Researcher: The binder covers a surface of helix, loop and strand on a DUF5619 domain-containing protein from Desulfosarcina.

The target sequence is MAKAPLKYQLINPLKIKSEQSDLDFTAARSMAEEKVKSLCPDPKLVSWYDATTGESHPKAECAGSGKPGWLNYAESCRCDTTVDINDEQYVFIYLTQP

The starting minibinder, our first lead, is GSSSSSELSREEQALFYEFMKLLQKAYALIAKLVEKTGNEELADKFMDEINKNQEKAITSRGAEGIKKAIEDLEKIMEEIRKALA

Modeller: Its first two helices lie across target Y8, N12, P13 and L14, with charged contacts at target K7 and K35. All structures and binding effects here are computed, not measured.

Researcher: Binder E40 rests against target Y8, while D44 hydrogen-bonds to that tyrosine and pairs with target K7. Does E40D with D44E strengthen predicted binding?

Modeller: No, it gets weaker. Both new acids pair with target K7, and the Y8 hydrogen bond passes to D40. Binder E35 loses its bond to the target's A4 backbone. The charges are unchanged, so side-chain reach may matter.

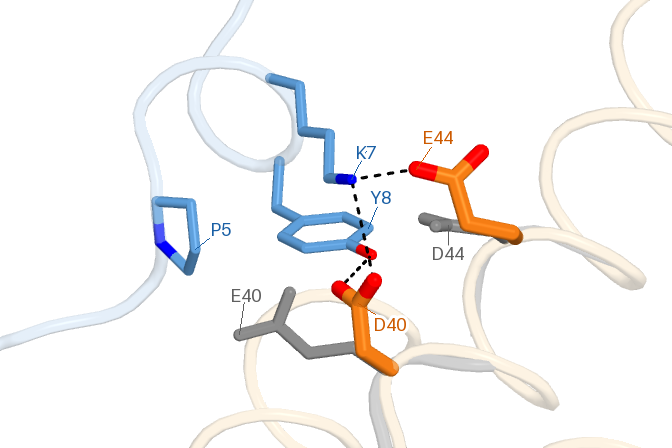
E40D and D44E beside target P5, K7 and Y8, with old side chains gray, new ones orange and target residues blue. In every panel, a dashed line is a polar contact in that particular model; the description keeps to bonds found in a majority of the models.

Researcher: Binder L23 touches target N12, and I58 touches target L14, S38 and L39. True or false: the L23F, I58E mutant is predicted to bind less tightly than the current lead.

Modeller: False; it is roughly equal, and the lead stays. The pose shifts, with F23 against target P13 and E58 forming a salt bridge to target K35 while still touching L39. Gains and losses may cancel.

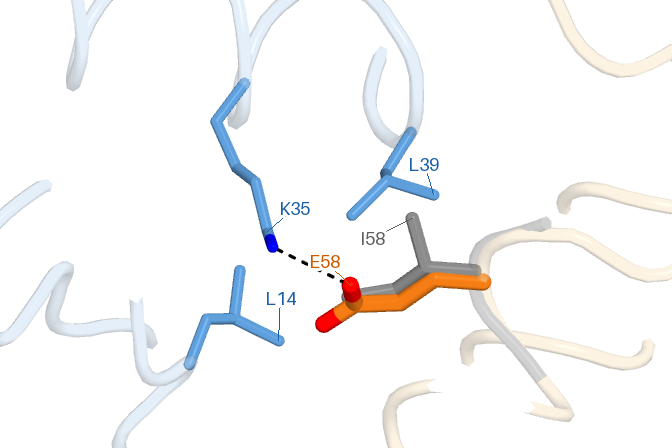
I58E near target L14, K35 and L39, with the old binder laid onto the new pose.

Researcher: Binder V34 contacts target Y8, while Q54 hydrogen-bonds to the target's N12 backbone and lies against L14. How would binding shift with V34T and Q54E?

Modeller: It would likely weaken greatly. No reliable pose emerges, so explanations are tentative. Threonine adds polarity at a hydrophobic contact, and glutamate lacks glutamine's amide hydrogen-bond donor. Either could be responsible.

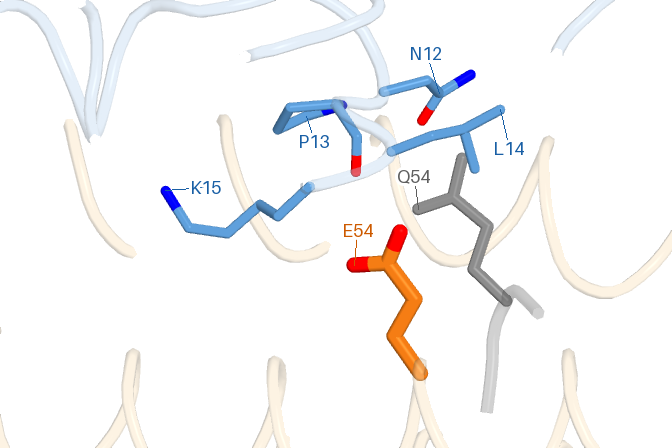
Q54E with target N12, P13, L14 and K15.

Researcher: Binder E55 forms a salt bridge with target K35, and E40 sits against target Y8. Is the E40D, E55D mutant a stronger or weaker predicted binder than the current lead?

Modeller: A much weaker one. D40 only grazes target Y8, and binder E35 lets go of target A4. D55 keeps the salt bridge, though, so the contacts don't readily explain so large a drop.

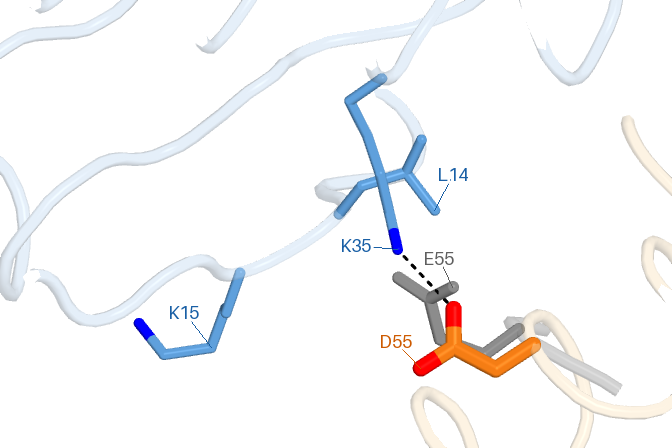
E55D beside target L14, K15 and K35.

Researcher: Binder Y27 lies against target N12 and P13. Is the predicted effect of Y27F, again with E40D next to target Y8, positive, negative or null?

Modeller: Essentially null, so the lead stays. F27 keeps the tyrosine's contacts, suggesting the hydroxyl is dispensable, and D40 makes a backbone hydrogen bond with target Y8. Since E40D is tolerated here, its partners D44E and E55D become the likelier causes of the earlier drops.

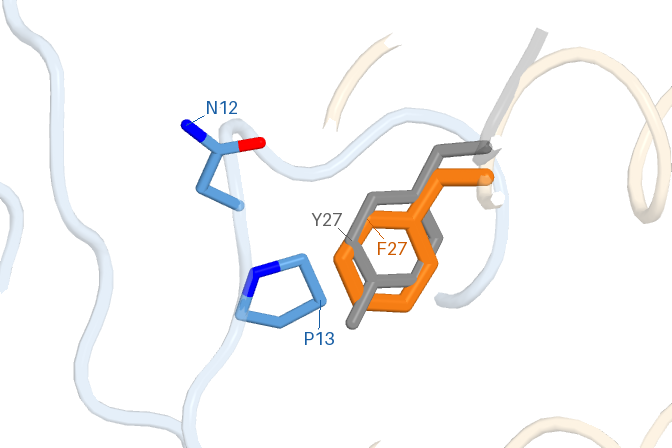
Y27F beside target N12 and P13.

Researcher: What is the expected effect of E40L with E55D, at the same contacts with target Y8 and K35?

Modeller: It is expected to diminish binding sharply. L40 makes a backbone hydrogen bond with target Y8, but D55 scarcely reaches K35, and the contacts with target A4 and D80 go. Both E55D mutants fare badly, suggesting that glutamate's extra length matters.

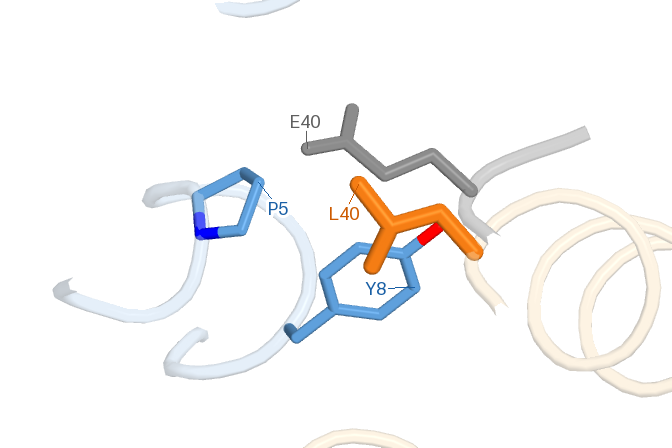
E40L beside target P5 and Y8.

Researcher: Binder A31 only brushes target A4 and Y8, and E40 leans on that same tyrosine. Does A31L with E40Q tighten the predicted hold?

Modeller: Yes, and this mutant becomes the current lead. L31 settles against target Y8, while Q40 keeps contact with it and adds a backbone hydrogen bond. Binder M20 gains a backbone bond with target N12, although E35 leaves A4. Leucine plausibly fills space beside the ring, but neither edit is isolated.

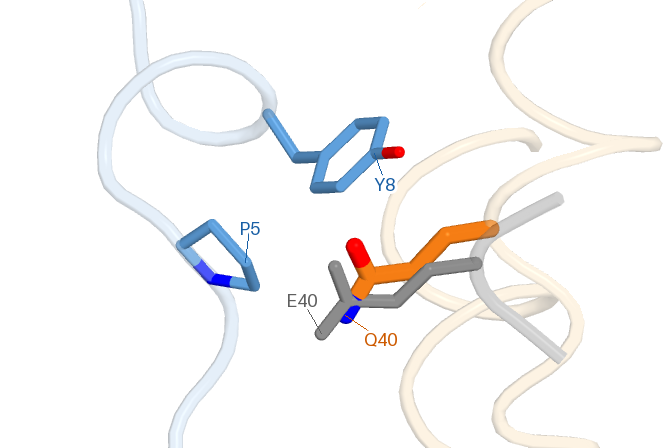
E40Q beside target P5 and Y8.

Researcher: In this lead, binder Y17 touches target Q97 and L23 touches target N12. True or false: Y17N with L23H is predicted to bind less tightly.

Modeller: True. Both new residues merely skim the target, and the binder loses its salt bridge to target K35 and I58's contact with target L14. These polar replacements probably fit less snugly than the side chains they displace.

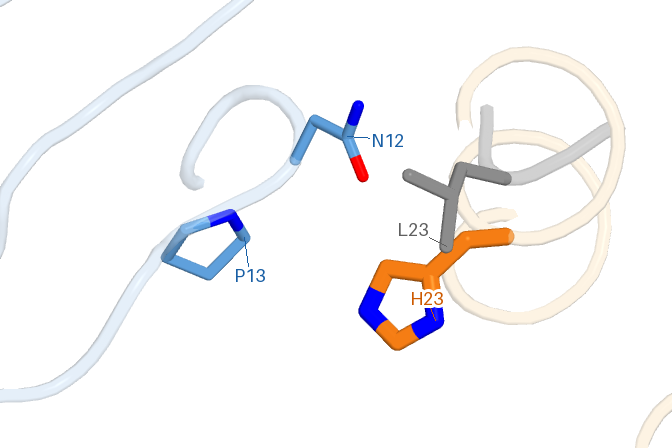
L23H beside target N12 and P13.

Researcher: How would binding shift with L23E and V34L, where the current residues meet target N12 and Y8 respectively?

Modeller: It would likely weaken a great deal. The pose moves, E23 finds no lasting partner, and binder Q40 and E55 lose target Y8 and K35. L34 does reach target A4 as well as Y8, so I suspect the charge at 23, which is costly to bury unpaired.

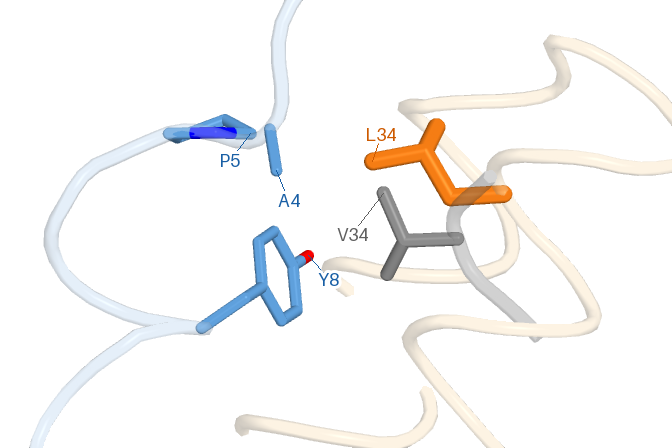
V34L beside target A4, P5 and Y8.

Researcher: Binder M20 and Q24 each have a backbone hydrogen bond with target N12, and M20 also touches target D80. Is M20L with Q24R predicted to be stronger or weaker than the current lead?

Modeller: Stronger, and it takes over as lead. Both bonds survive. L20 touches target Q97 as well as D80, and R24 lies along target I11 and N12. The broader coverage may explain the gain, with arginine's long side chain supplying packing surface, but the edits share the credit.

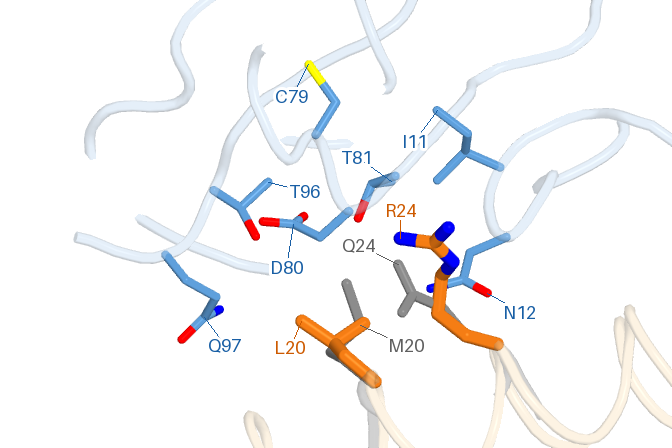
M20L and Q24R among target I11, N12, D80, Q97 and their neighbours.

Researcher: Binder V34 and M47 both contact target Y8, from different helices. Is the predicted effect of V34F with M47Y positive, negative or null?

Modeller: Positive, and both edits are carried forward. F34 spans target A4, P5 and Y8, while Y47 covers target K7, Y8, P13 and K15. Binder D44 adds a backbone bond with Y8, though some contacts elsewhere go. Broad rings probably suit the proline and tyrosine faces and the lysines' hydrocarbon stems.

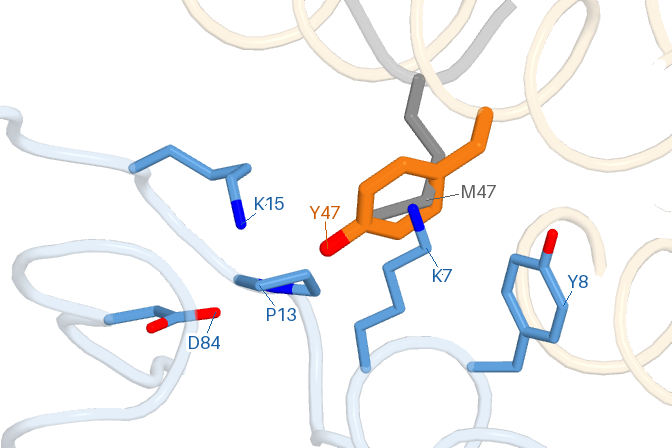
M47Y beside target K7, Y8, P13, K15 and D84.

Researcher: Binder S5 and E7, in the N-terminal loop, have no stable contact with the target. What is expected of S5P with E7D?

Modeller: No real effect on binding is expected, so the lead stands. Neither replacement engages the target, which suggests this loop contributes little.

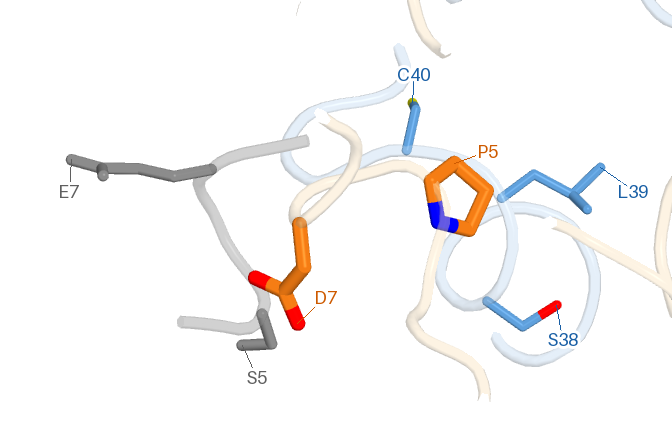
S5P and E7D with target S38, L39 and C40, the old binder laid onto the new pose.

Researcher: Binder E35 no longer holds the target steadily, and neither does K68 in the third helix. Does E35L with K68Q strengthen predicted binding?

Modeller: No, it stays roughly where it was, and the lead is unchanged. L35 brushes target M1 and A4, and Q68 stays clear. Such glancing contact probably buries too little surface to count.

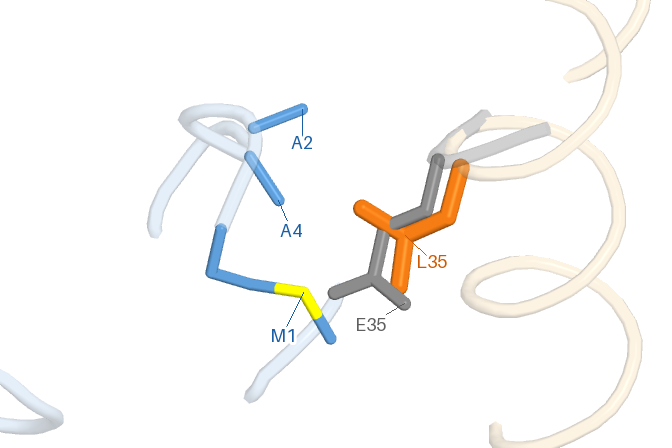
E35L near target M1, A2 and A4.

Researcher: Binder R61 is another loop residue without a regular partner, like S5. True or false: S5P with R61L is predicted to bind less tightly than the current lead.

Modeller: False; binding is about equal, and we keep the lead. P5 on the binder still makes no steady contact, and L61 only skims target S38 and L39. Again, a leucine at the rim seems to add little.

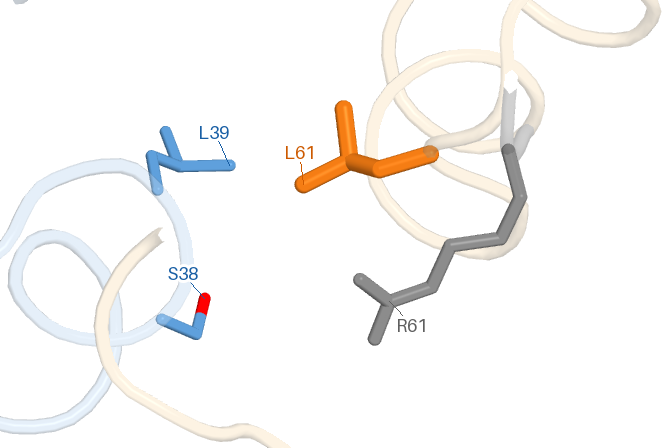
R61L near target S38 and L39.

Researcher: Binder L23 and Y27 both rest on target N12, and Y27 also covers P13. How would binding shift with L23K and Y27L?

Modeller: It would likely weaken severely. K23 keeps target N12 and hydrogen-bonds to the P13 backbone, but L27 hardly reaches either, and binder L20 loses its hold on target N12 and Q97. The missing ring, the new charge or both may be responsible.

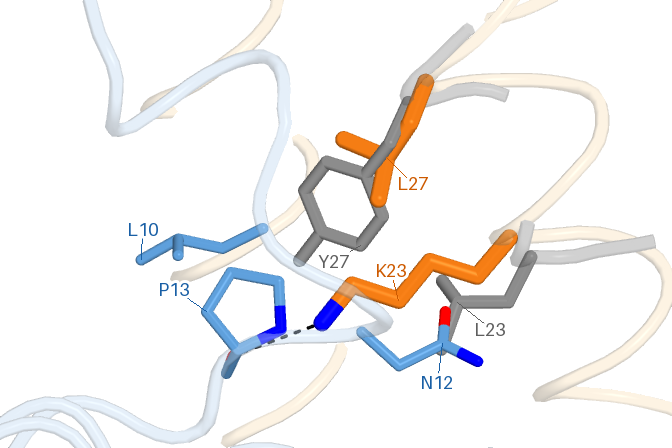
Y27L and L23K beside target L10, N12 and P13.

Researcher: Binder F34 covers target A4, P5 and Y8, and Y27 covers target N12 and P13. Is Y27F with F34T a stronger or weaker predicted binder than the current lead?

Modeller: A weaker one. F27 preserves its contacts, but T34 reaches only target Y8, and binder D44 loses its backbone bond there. Y27F was tolerated earlier, so the lost ring at 34 is the likelier cause.

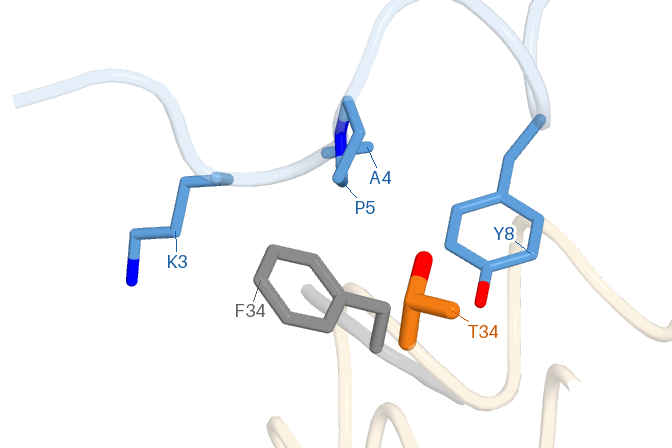
F34T beside target K3, A4, P5 and Y8.

Researcher: Binder Q40 now only grazes target P5, K7 and Y8, while I58 sits against target L14 and L39. Is the predicted effect of Q40E with I58V positive, negative or null?

Modeller: Null, so the lead remains. E40 makes a backbone hydrogen bond with target Y8, and V58 keeps both leucine contacts. Restoring glutamate at no evident cost hints that A31L mattered more than E40Q in their joint gain.

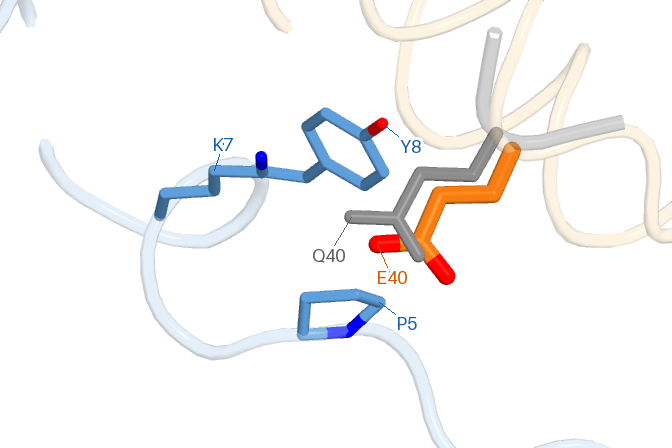
Q40E beside target P5, K7 and Y8.

Researcher: Binder Y47 spans target K7, Y8, P13 and K15, and Q54 bonds to the target's N12 backbone beside L14. What is expected of Y47D with Q54L?

Modeller: Binding is expected to fall steeply. D47 gains a salt bridge with target K15 but gives up the ring's packing. L54 still touches target L14, yet its side chain cannot hydrogen-bond. One ion pair apparently cannot repay those losses.

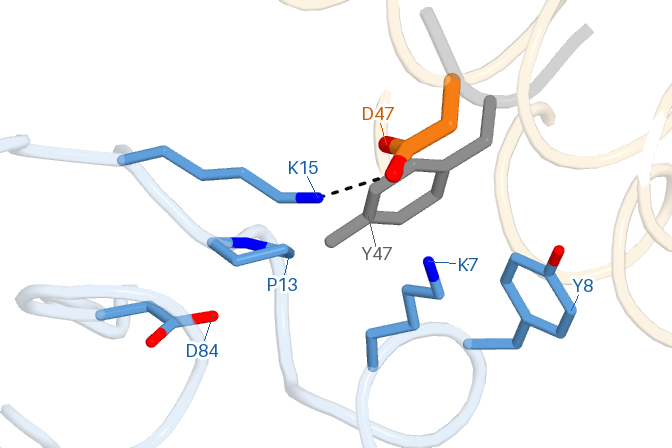
Y47D beside target K7, Y8, P13, K15 and D84.

Researcher: Binder A28 has no lasting target contact, and F34 lies over target A4, P5 and Y8. Does A28Q with F34Y strengthen predicted binding?

Modeller: No, it stays about the same, and the lead holds. Q28 finds no partner, and Y34 keeps the phenylalanine's contacts. The ring seems to be what matters, with or without a hydroxyl.

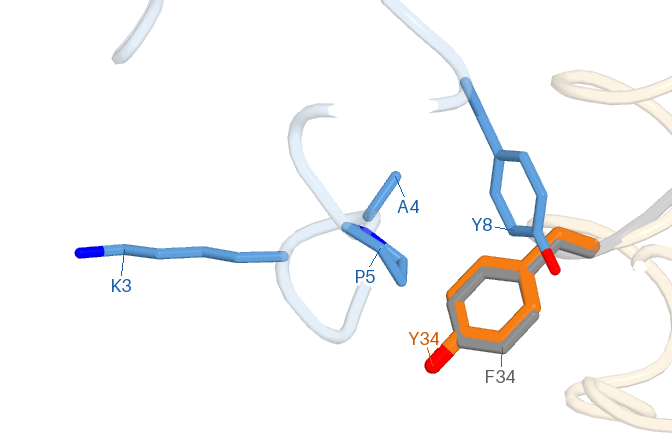
F34Y beside target K3, A4, P5 and Y8.

Researcher: Which design comes out best overall?

Modeller: The current lead, carrying M20L, Q24R, A31L, V34F, E40Q and M47Y. It is predicted to bind far better than the start, with a confidently modelled interface in which binder R24 also forms a salt bridge with target E75.

Its sequence is GSSSSSELSREEQALFYEFLKLLRKAYALILKLFEKTGNQELADKFYDEINKNQEKAITSRGAEGIKKAIEDLEKIMEEIRKALA

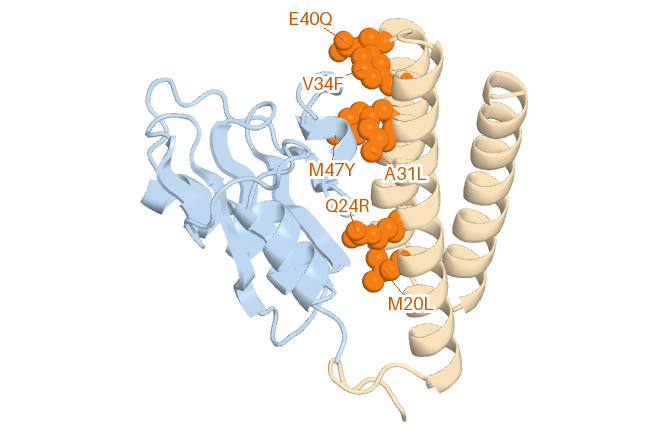
The whole final complex, with the target pale blue, the binder pale orange and side chains that differ from the start as orange spheres.

Researcher: What does this target want from a binder?

Modeller: The predictions favor enclosing target Y8 with hydrophobic side chains: binder I30, L31 and A43, an aromatic ring at 34 and tyrosine at 47. Around target N12 and P13 they favor a ring at binder 27, leucine or phenylalanine at 23, and L20 with R24. The preferred polar anchors are binder D44 for target K7 and Y8, Q54 for the target's N12 backbone, and E55 for target K35. Binder 40 and 58 accept some variety, while the tested loop and rim positions offer little.

The predictions argue against polar or charged residues at binder 23, giving up the rings at 27, 34 or 47, replacing the amide at 54, and changing the acids' lengths at 44 or 55. Every mutant pairs two edits, so each single-position preference remains an inference.